Engineer: The target is bmoB, the reductase subunit of glycine betaine monooxygenase from Chromohalobacter israelensis: MTQNFFNPVTTQTWTNGRHNVRCVKVIQETWDVRTFCFMADQPVLFFFKPGQFVTLELEIDGEAVMRSYTISSSPSVPYSFSITVKRLPDGRVSNWLHENLQVGSELVVHGPVGDFNVIDYPADKVLMLSGGVGVTPLMSMTRWFFDTNANVDLQFVHSARTPRDIIFHRELEHIFSRIPDFRLHIVCERGDESGEPWAGFRGYLAQAMLELMVPDYLEREIFCCGPTPYMKAVKQVLKSNGFDMSHYHEESFGATPADVRADVEELAEQAEAEMEAVDTADMLQVEFSNSGKSIRIMPEETVHAAAAKLGLHIPKACGMGICGTCKVKKLAGEVTMEHNGGITEEDEADGYILSCCSTPKSHVAIEF

The starting binder is a nanobody: EVQLVESGGRLVRTGGSLRLSCAASGRKFNYYAMSWFRQAPGKEREVVADASYDSMYVWHADFVKGRFTISRDNAKNTVYLQMNSLKPEDTAVYYCAREDIEQFGEKDHWGQGTQVTVSS

Co-folded model of the target and the binder:
Amino acid sequence: MTQNFFNPVTTQTWTNGRHNVRCVKVIQETWDVRTFCFMADQPVLFFFKPGQFVTLELEIDGEAVMRSYTISSSPSVPYSFSITVKRLPDGRVSNWLHENLQVGSELVVHGPVGDFNVIDYPADKVLMLSGGVGVTPLMSMTRWFFDTNANVDLQFVHSARTPRDIIFHRELEHIFSRIPDFRLHIVCERGDESGEPWAGFRGYLAQAMLELMVPDYLEREIFCCGPTPYMKAVKQVLKSNGFDMSHYHEESFGATPADVRADVEELAEQAEAEMEAVDTADMLQVEFSNSGKSIRIMPEETVHAAAAKLGLHIPKACGMGICGTCKVKKLAGEVTMEHNGGITEEDEADGYILSCCSTPKSHVAIEF
Amino acid sequence: EVQLVESGGRLVRTGGSLRLSCAASGRKFNYYAMSWFRQAPGKEREVVADASYDSMYVWHADFVKGRFTISRDNAKNTVYLQMNSLKPEDTAVYYCAREDIEQFGEKDHWGQGTQVTVSS
């Protein structure tokens, strides 16, 4: 057996890119949170800026899925890296990871990347604010400061729902008990729903509570991660007290673009049509019987366009009456259909039309 | 499996009031922050209000502050938007959305939308 030992002087560090990794440890952090630790098959030093993330490349039910997780480990121990995952009741990826990712599992990750990190924003005095699983990038930063003996005055305020939901609780208490310039404040929204007593701070982070815990918070470099309403509340407190927001940093994964739904235009057009109904006597009704939806359109508009305006998705490929993909059954009424061979005479006799090239001549009912 | 269904949008005169509702079908509604968005024709979708899972953290956009109020009833799995002093520029399709708890800032589910039209 050939031994591959890490040589911290010569072992190469990873760089932003695509990496094959293997899960080497799984840690149950709380009742619904797990940490997964990864190594490469060949010695690699996993250096990164604390606060950065990776993106997992997964296959779930035959479909490729990409999902980002912060690196919760510190680069001070660069022989592996970890992510920390809360299991969501209806989460696709988080549940799949909890159910399927075990020691020995292989996967691909992309990274490390991210502008939310402590390396690019050095400061003597730091305030970390986290809500729930938002603790994970801040835990990486905290471990880094602790392990490197950083000369930093660190205040950490963490909000959790209940005491049993405090992620990394014992390690945070250990770290913050060892360094005089490190202060930890944990706020639980509810004290004992889990049956555990809680003698610490209770409630929700508010300006008065923040002033009590961290009176000099306006003098600090601030790193914040949590649910959107939590982060917006923090920003409101900071802005209303004249905080220079160039010293405020929050974790923001690139938003998946909101689905641009054709419905927005269709719903707006439908509302305008209702307001103009008395003036639009030339319009013809197209009814979609299976969905129970209907719309009035001009005689020049196609049945397919009518369905799209109602948010109904009739398949369409060519759009020119050639391929037949947009074929639907007409239950009533008359259309003008200008097709290019995409429908047979037998289909027409059975009441089928090509919705992409059919326009109404009367009120029309479509089985869709 | 999670569905968000908005209701309550209609035609309203300037200065009127309207309450929108968004019913969520999944379990664990009280795990998630909820938001209202709106999109006027030809404009980008914009956030109107946010509420944490128990409404202890709420936020309203400046253009609706003082006029609109987000609230929620976790027993009914419903989030509301009370809209007062409506203006023609409030005319839009209003959407509710659920925040992805692991990807803060992202929404993992959207409703179909409800049209609000404010006449002069």

Where do they meet?

Analyst: The binder's CDR1 lies by target P89, D90 and R161. CDR2 covers target E189, Y204 and the helix carrying P229 and K232. CDR3 reaches from target R67 across to V133, P227 and F253. Numbering is sequential along each chain, not by an antibody scheme. Every structure and outcome here is computed, not measured.

Engineer: Binder Y32 in CDR1 hydrogen-bonds to target D90. How does Y32->W change affinity?

Analyst: Predicted affinity stays about the same, so the start remains the working design. Tryptophan gives up the hydrogen bond and rests against target L88 and P89, which may repay the loss.

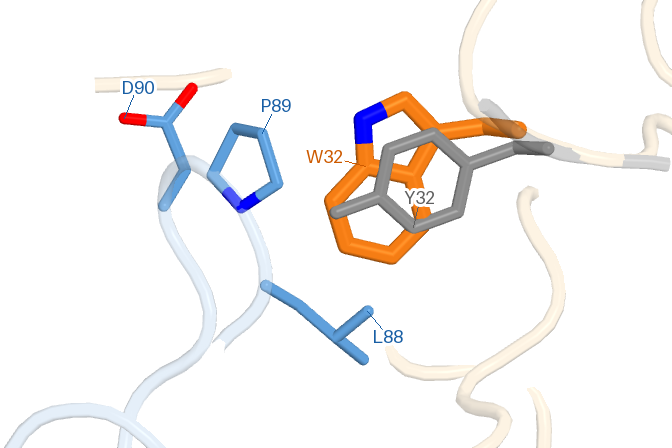
Y32->W beside target L88, P89 and D90, with the old side chain gray, the new one orange and target residues blue. In every panel, a dashed line is a polar contact in that particular model; the discussion ignores those that don't recur across predictions.

Engineer: Binder S52 in CDR2 sits against target P229. Would S52->Y outcompete the working design?

Analyst: No, it is predicted to lose. No reliable pose emerges, but a plausible reason is that a large ring lacks room where serine meets the helix.

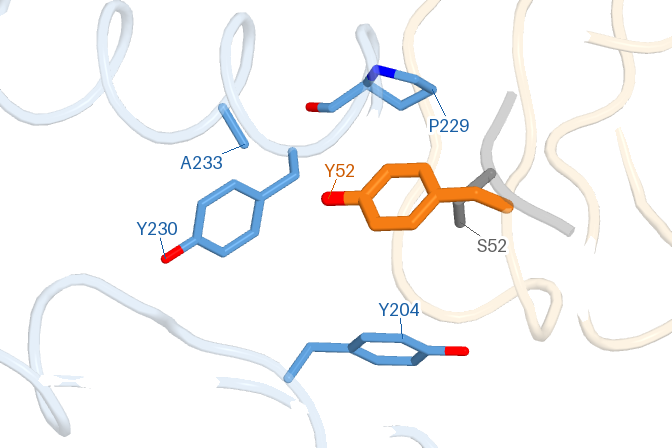
S52->Y with target Y204, P229, Y230 and A233.

Engineer: Binder Q103 in CDR3 contacts target R67 and F253 and hydrogen-bonds to the backbone of S68. Would Q103->F compromise the hold?

Analyst: Probably, though the predicted drop carries some doubt, and the variant's placement is uncertain. Phenylalanine cannot make that hydrogen bond and may be too bulky here.

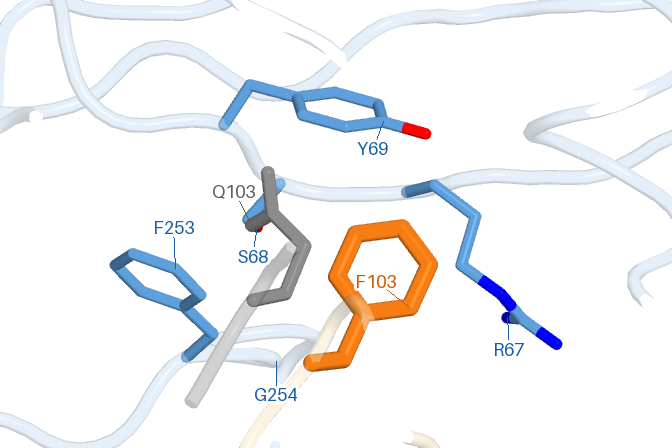
Q103->F with target R67, S68, Y69, F253 and G254.

Engineer: Can I order Q103->H, at that same spot, without worrying about losing binding?

Analyst: Yes, binding is predicted to improve, and this becomes the working design. Histidine keeps glutamine's contacts, including the hydrogen bond, and also nestles against target S68. Its compact polar ring seems to fill the space better.

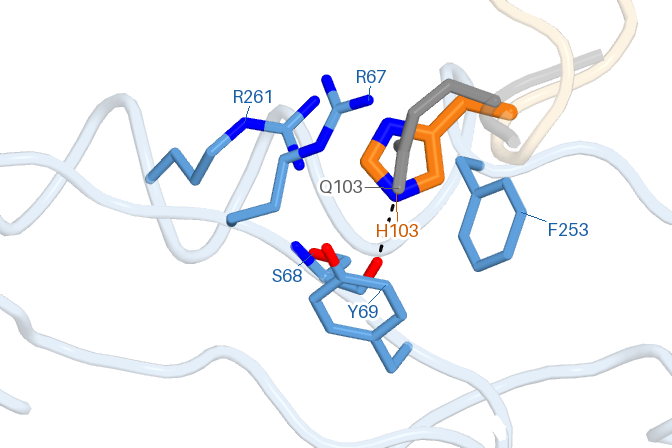
Q103->H with target R67, S68, Y69, F253 and R261.

Engineer: Binder H103 now touches target R67, S68 and F253. How does H103->Y change affinity?

Analyst: Predicted affinity falls sharply, so H103 stays. There is no dependable structure to inspect, but together with phenylalanine this suggests that six-membered rings are too large here.

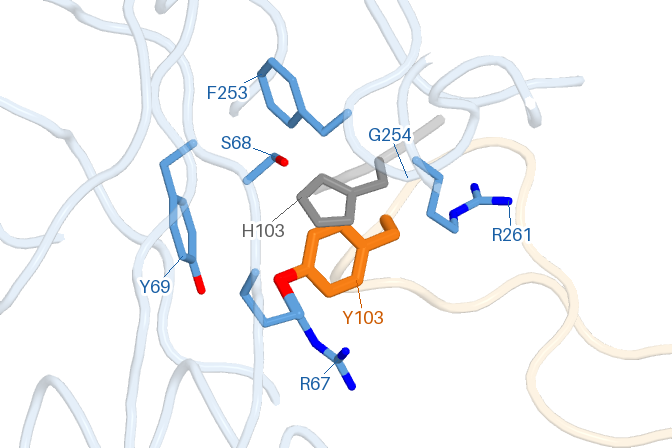
H103->Y with target R67, S68, Y69, F253, G254 and R261.

Engineer: Binder D50 in CDR2 lies against target P229 and forms a salt bridge with K232. Would D50->W outcompete the working design?

Analyst: No, it is expected to lose by a wide margin, and its pose is unresolved. The replacement removes the charge that pairs with target K232 and adds bulk beside the helix. Either could be responsible.

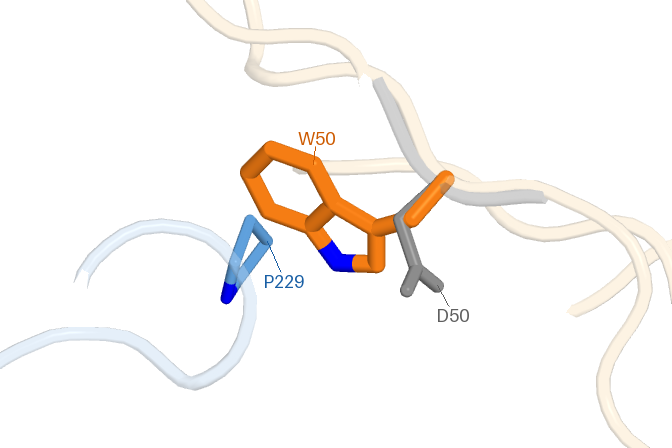
D50->W near target P229, with the old binder laid onto the new pose.

Engineer: Back at binder S52, against target P229, would S52->D compromise the hold?

Analyst: Yes, the modelled hold is far weaker, with no trustworthy placement. Aspartate is only modestly larger, so burying a charge against proline may add to any crowding.

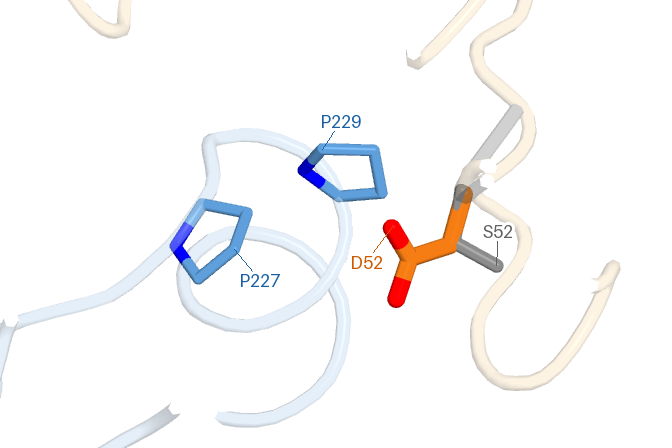
S52->D with target P227 and P229.

Engineer: Binder N30 in CDR1 grazes target R161, while binder Y53 in CDR2 leans on R161 and E189 and hydrogen-bonds to the latter. Can I order N30->S + Y53->D without losing binding?

Analyst: Yes, predicted binding holds steady, though the pair is not carried forward. S30 has no lasting contact, and D53 puts a negative charge near target E189, which looks unfavorable. New contacts may compensate: binder Y31 meets target W31 and R161, and binder R27 meets target P89.

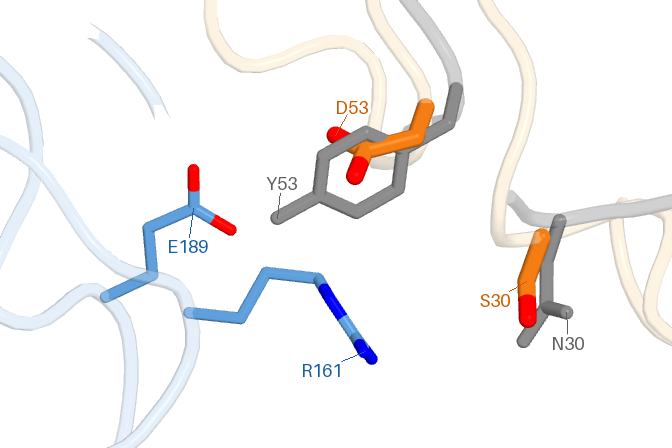
N30->S + Y53->D with target R161 and E189.

Engineer: In CDR1, binder K28 rests on target P89, and binder N30 still only brushes target R161. How does K28->T + N30->D change affinity?

Analyst: Predicted affinity rises greatly, and both replacements enter the working design. T28 keeps the contact with target P89, and the D30 backbone hydrogen-bonds to target R161. Target D90 gains a hydrogen bond from binder Y32 and loses one from the backbone of binder R27. A more negative loop may suit the neighborhood of R161, but this round cannot credit either replacement alone.

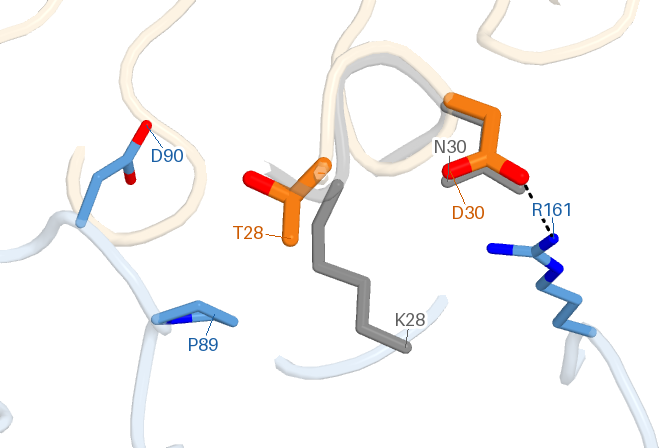
K28->T + N30->D with target P89, D90 and R161.

Engineer: Binder S52 contacts target P229, and binder K107 in CDR3 just reaches target T228. Would S52->L + K107->H outcompete the working design?

Analyst: No, it is predicted to lose heavily. Leucine touches target P227 as well as P229, and H107 finds no stable partner. Meanwhile CDR1 loses the two hydrogen bonds it gained in the previous round. Extra bulk at 52 may shift the binder, which fits the other replacements there, although K107->H could contribute.

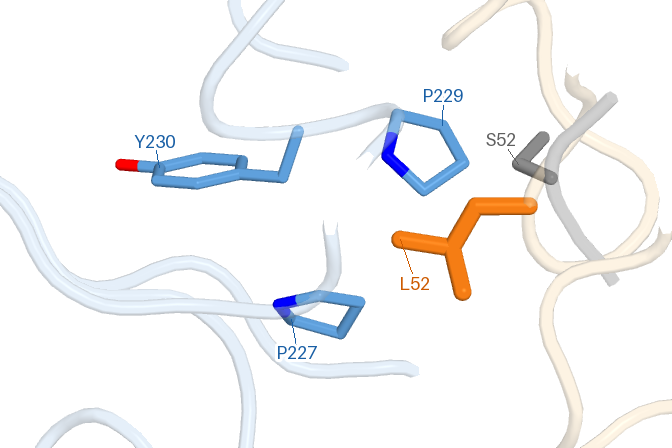
S52->L with target P227, P229 and Y230.

Engineer: Binder H103 sits against target R67, S68 and F253, hydrogen-bonding to the first two, and binder K107 skims target T228. Would H103->S + K107->L compromise the hold?

Analyst: Yes, severely in the prediction, and no clear pose forms. Serine is probably too small to fill histidine's place. That seems the likelier cause given how little K107 touches, but the two effects are not separated.

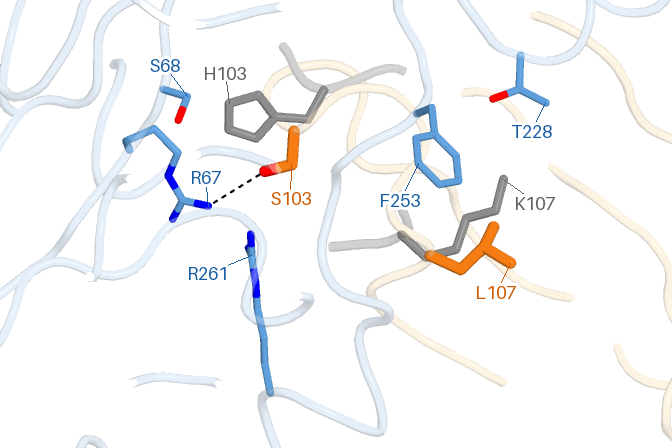
H103->S + K107->L with target R67, S68, T228, F253 and R261.

Engineer: Binder A51 in CDR2 and K107 make only glancing contact with target P229 and T228, respectively. Can I order A51->I + K107->Y without losing binding?

Analyst: Yes, binding is predicted to improve slightly, so the pair joins the working design. Both new residues remain marginal to the interface. Binder D30 loses its backbone bond to target R161, and binder H103 sits less closely on target S68. The contacts do not explain the gain.

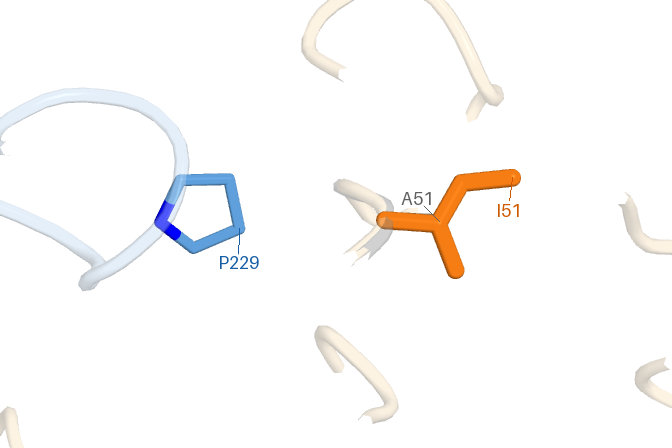
A51->I near target P229, with the old binder laid onto the new pose.

Engineer: Binder H103 hydrogen-bonds to target R67 and S68 and touches F253. Its neighbor F104 lies on target V133, G134 and C225 through P227, with backbone bonds to S252 and F253. How does H103->L + F104->Y change affinity?

Analyst: Predicted affinity hardly moves, and the working design stays. Leucine fits against target R67, S68 and F253 without hydrogen bonds. Tyrosine keeps the ring's contacts and bonds to the backbone of target G131 and V133, while the bonds to S252 and F253 go. Framework contacts also appear, including a salt bridge from binder R45 to target D259. Gains and losses may cancel.

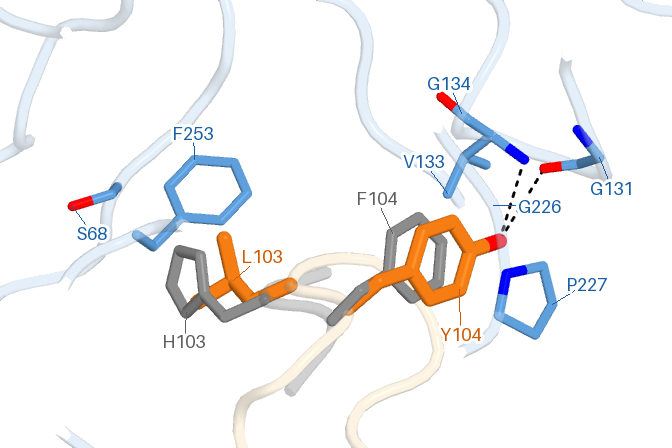
H103->L + F104->Y with target S68, G131, V133, G134, G226, P227 and F253.

Engineer: Binder Y32 hydrogen-bonds to target D90. Would Y32->I outcompete the working design?

Analyst: Plausibly not; they are predicted to be evenly matched, so Y32 stays. Isoleucine only grazes target L88, but the backbone of binder R27 picks up a bond to target D90. As with tryptophan, the tyrosine's hydrogen bond appears replaceable.

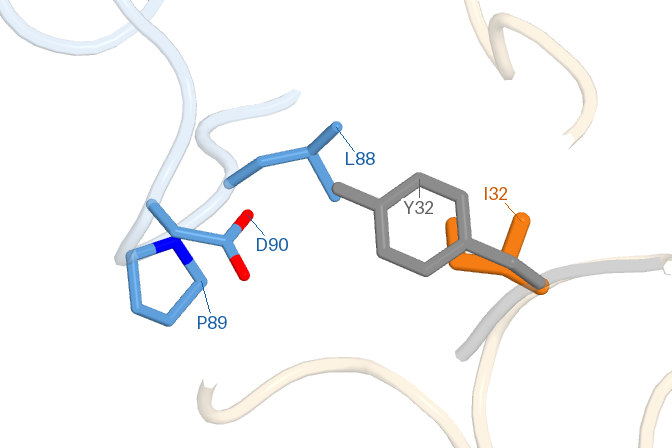
Y32->I with target L88, P89 and D90.

Engineer: Which design comes out best overall?

Analyst: The one carrying K28->T + N30->D + A51->I + Q103->H + K107->Y. It is predicted to bind far better than the start, with a confidently modelled interface. Its sequence is: EVQLVESGGRLVRTGGSLRLSCAASGRTFDYYAMSWFRQAPGKEREVVADISYDSMYVWHADFVKGRFTISRDNAKNTVYLQMNSLKPEDTAVYYCAREDIEHFGEYDHWGQGTQVTVSS

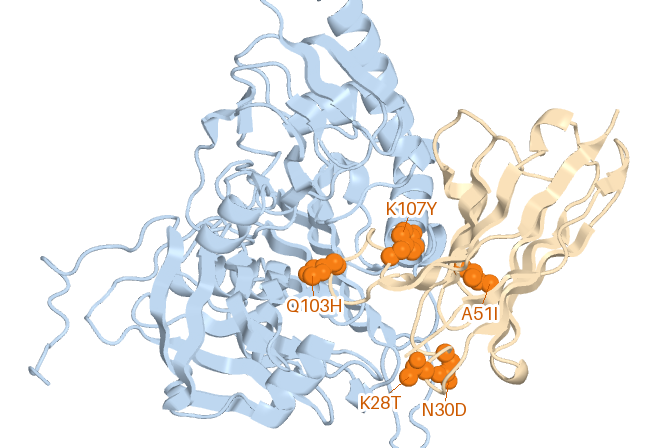
The whole final complex, with the target pale blue, the binder pale orange and side chains that differ from the start as orange spheres.

Engineer: What does this target want from a binder?

Analyst: In CDR3, the predictions favor a medium-sized side chain at 103 against target R67, S68 and F253. Histidine is the supported choice, and leucine is tolerated alongside Y104. An aromatic ring at binder 104 covers the patch around target V133 and P227. In CDR2, they favor small S52 against target P229 and acidic D50 opposite target K232. In CDR1, they strongly favor T28 with D30, while the separate pairing of I51 with Y107 adds a little.

The modelled interface also rests on binder Y57 against target Y204 and the helix, binder E99 bonding to target T228, and salt bridges from binder R98 to target D90 and from binder D100 and E102 to target R67. No round varies those.

Binder position 32 accepts tryptophan or isoleucine, and 53 accepts aspartate alongside S30. The predictions disfavor bulk or negative charge at 52, tryptophan at 50, and tyrosine or probably phenylalanine at 103, where serine is also suspect.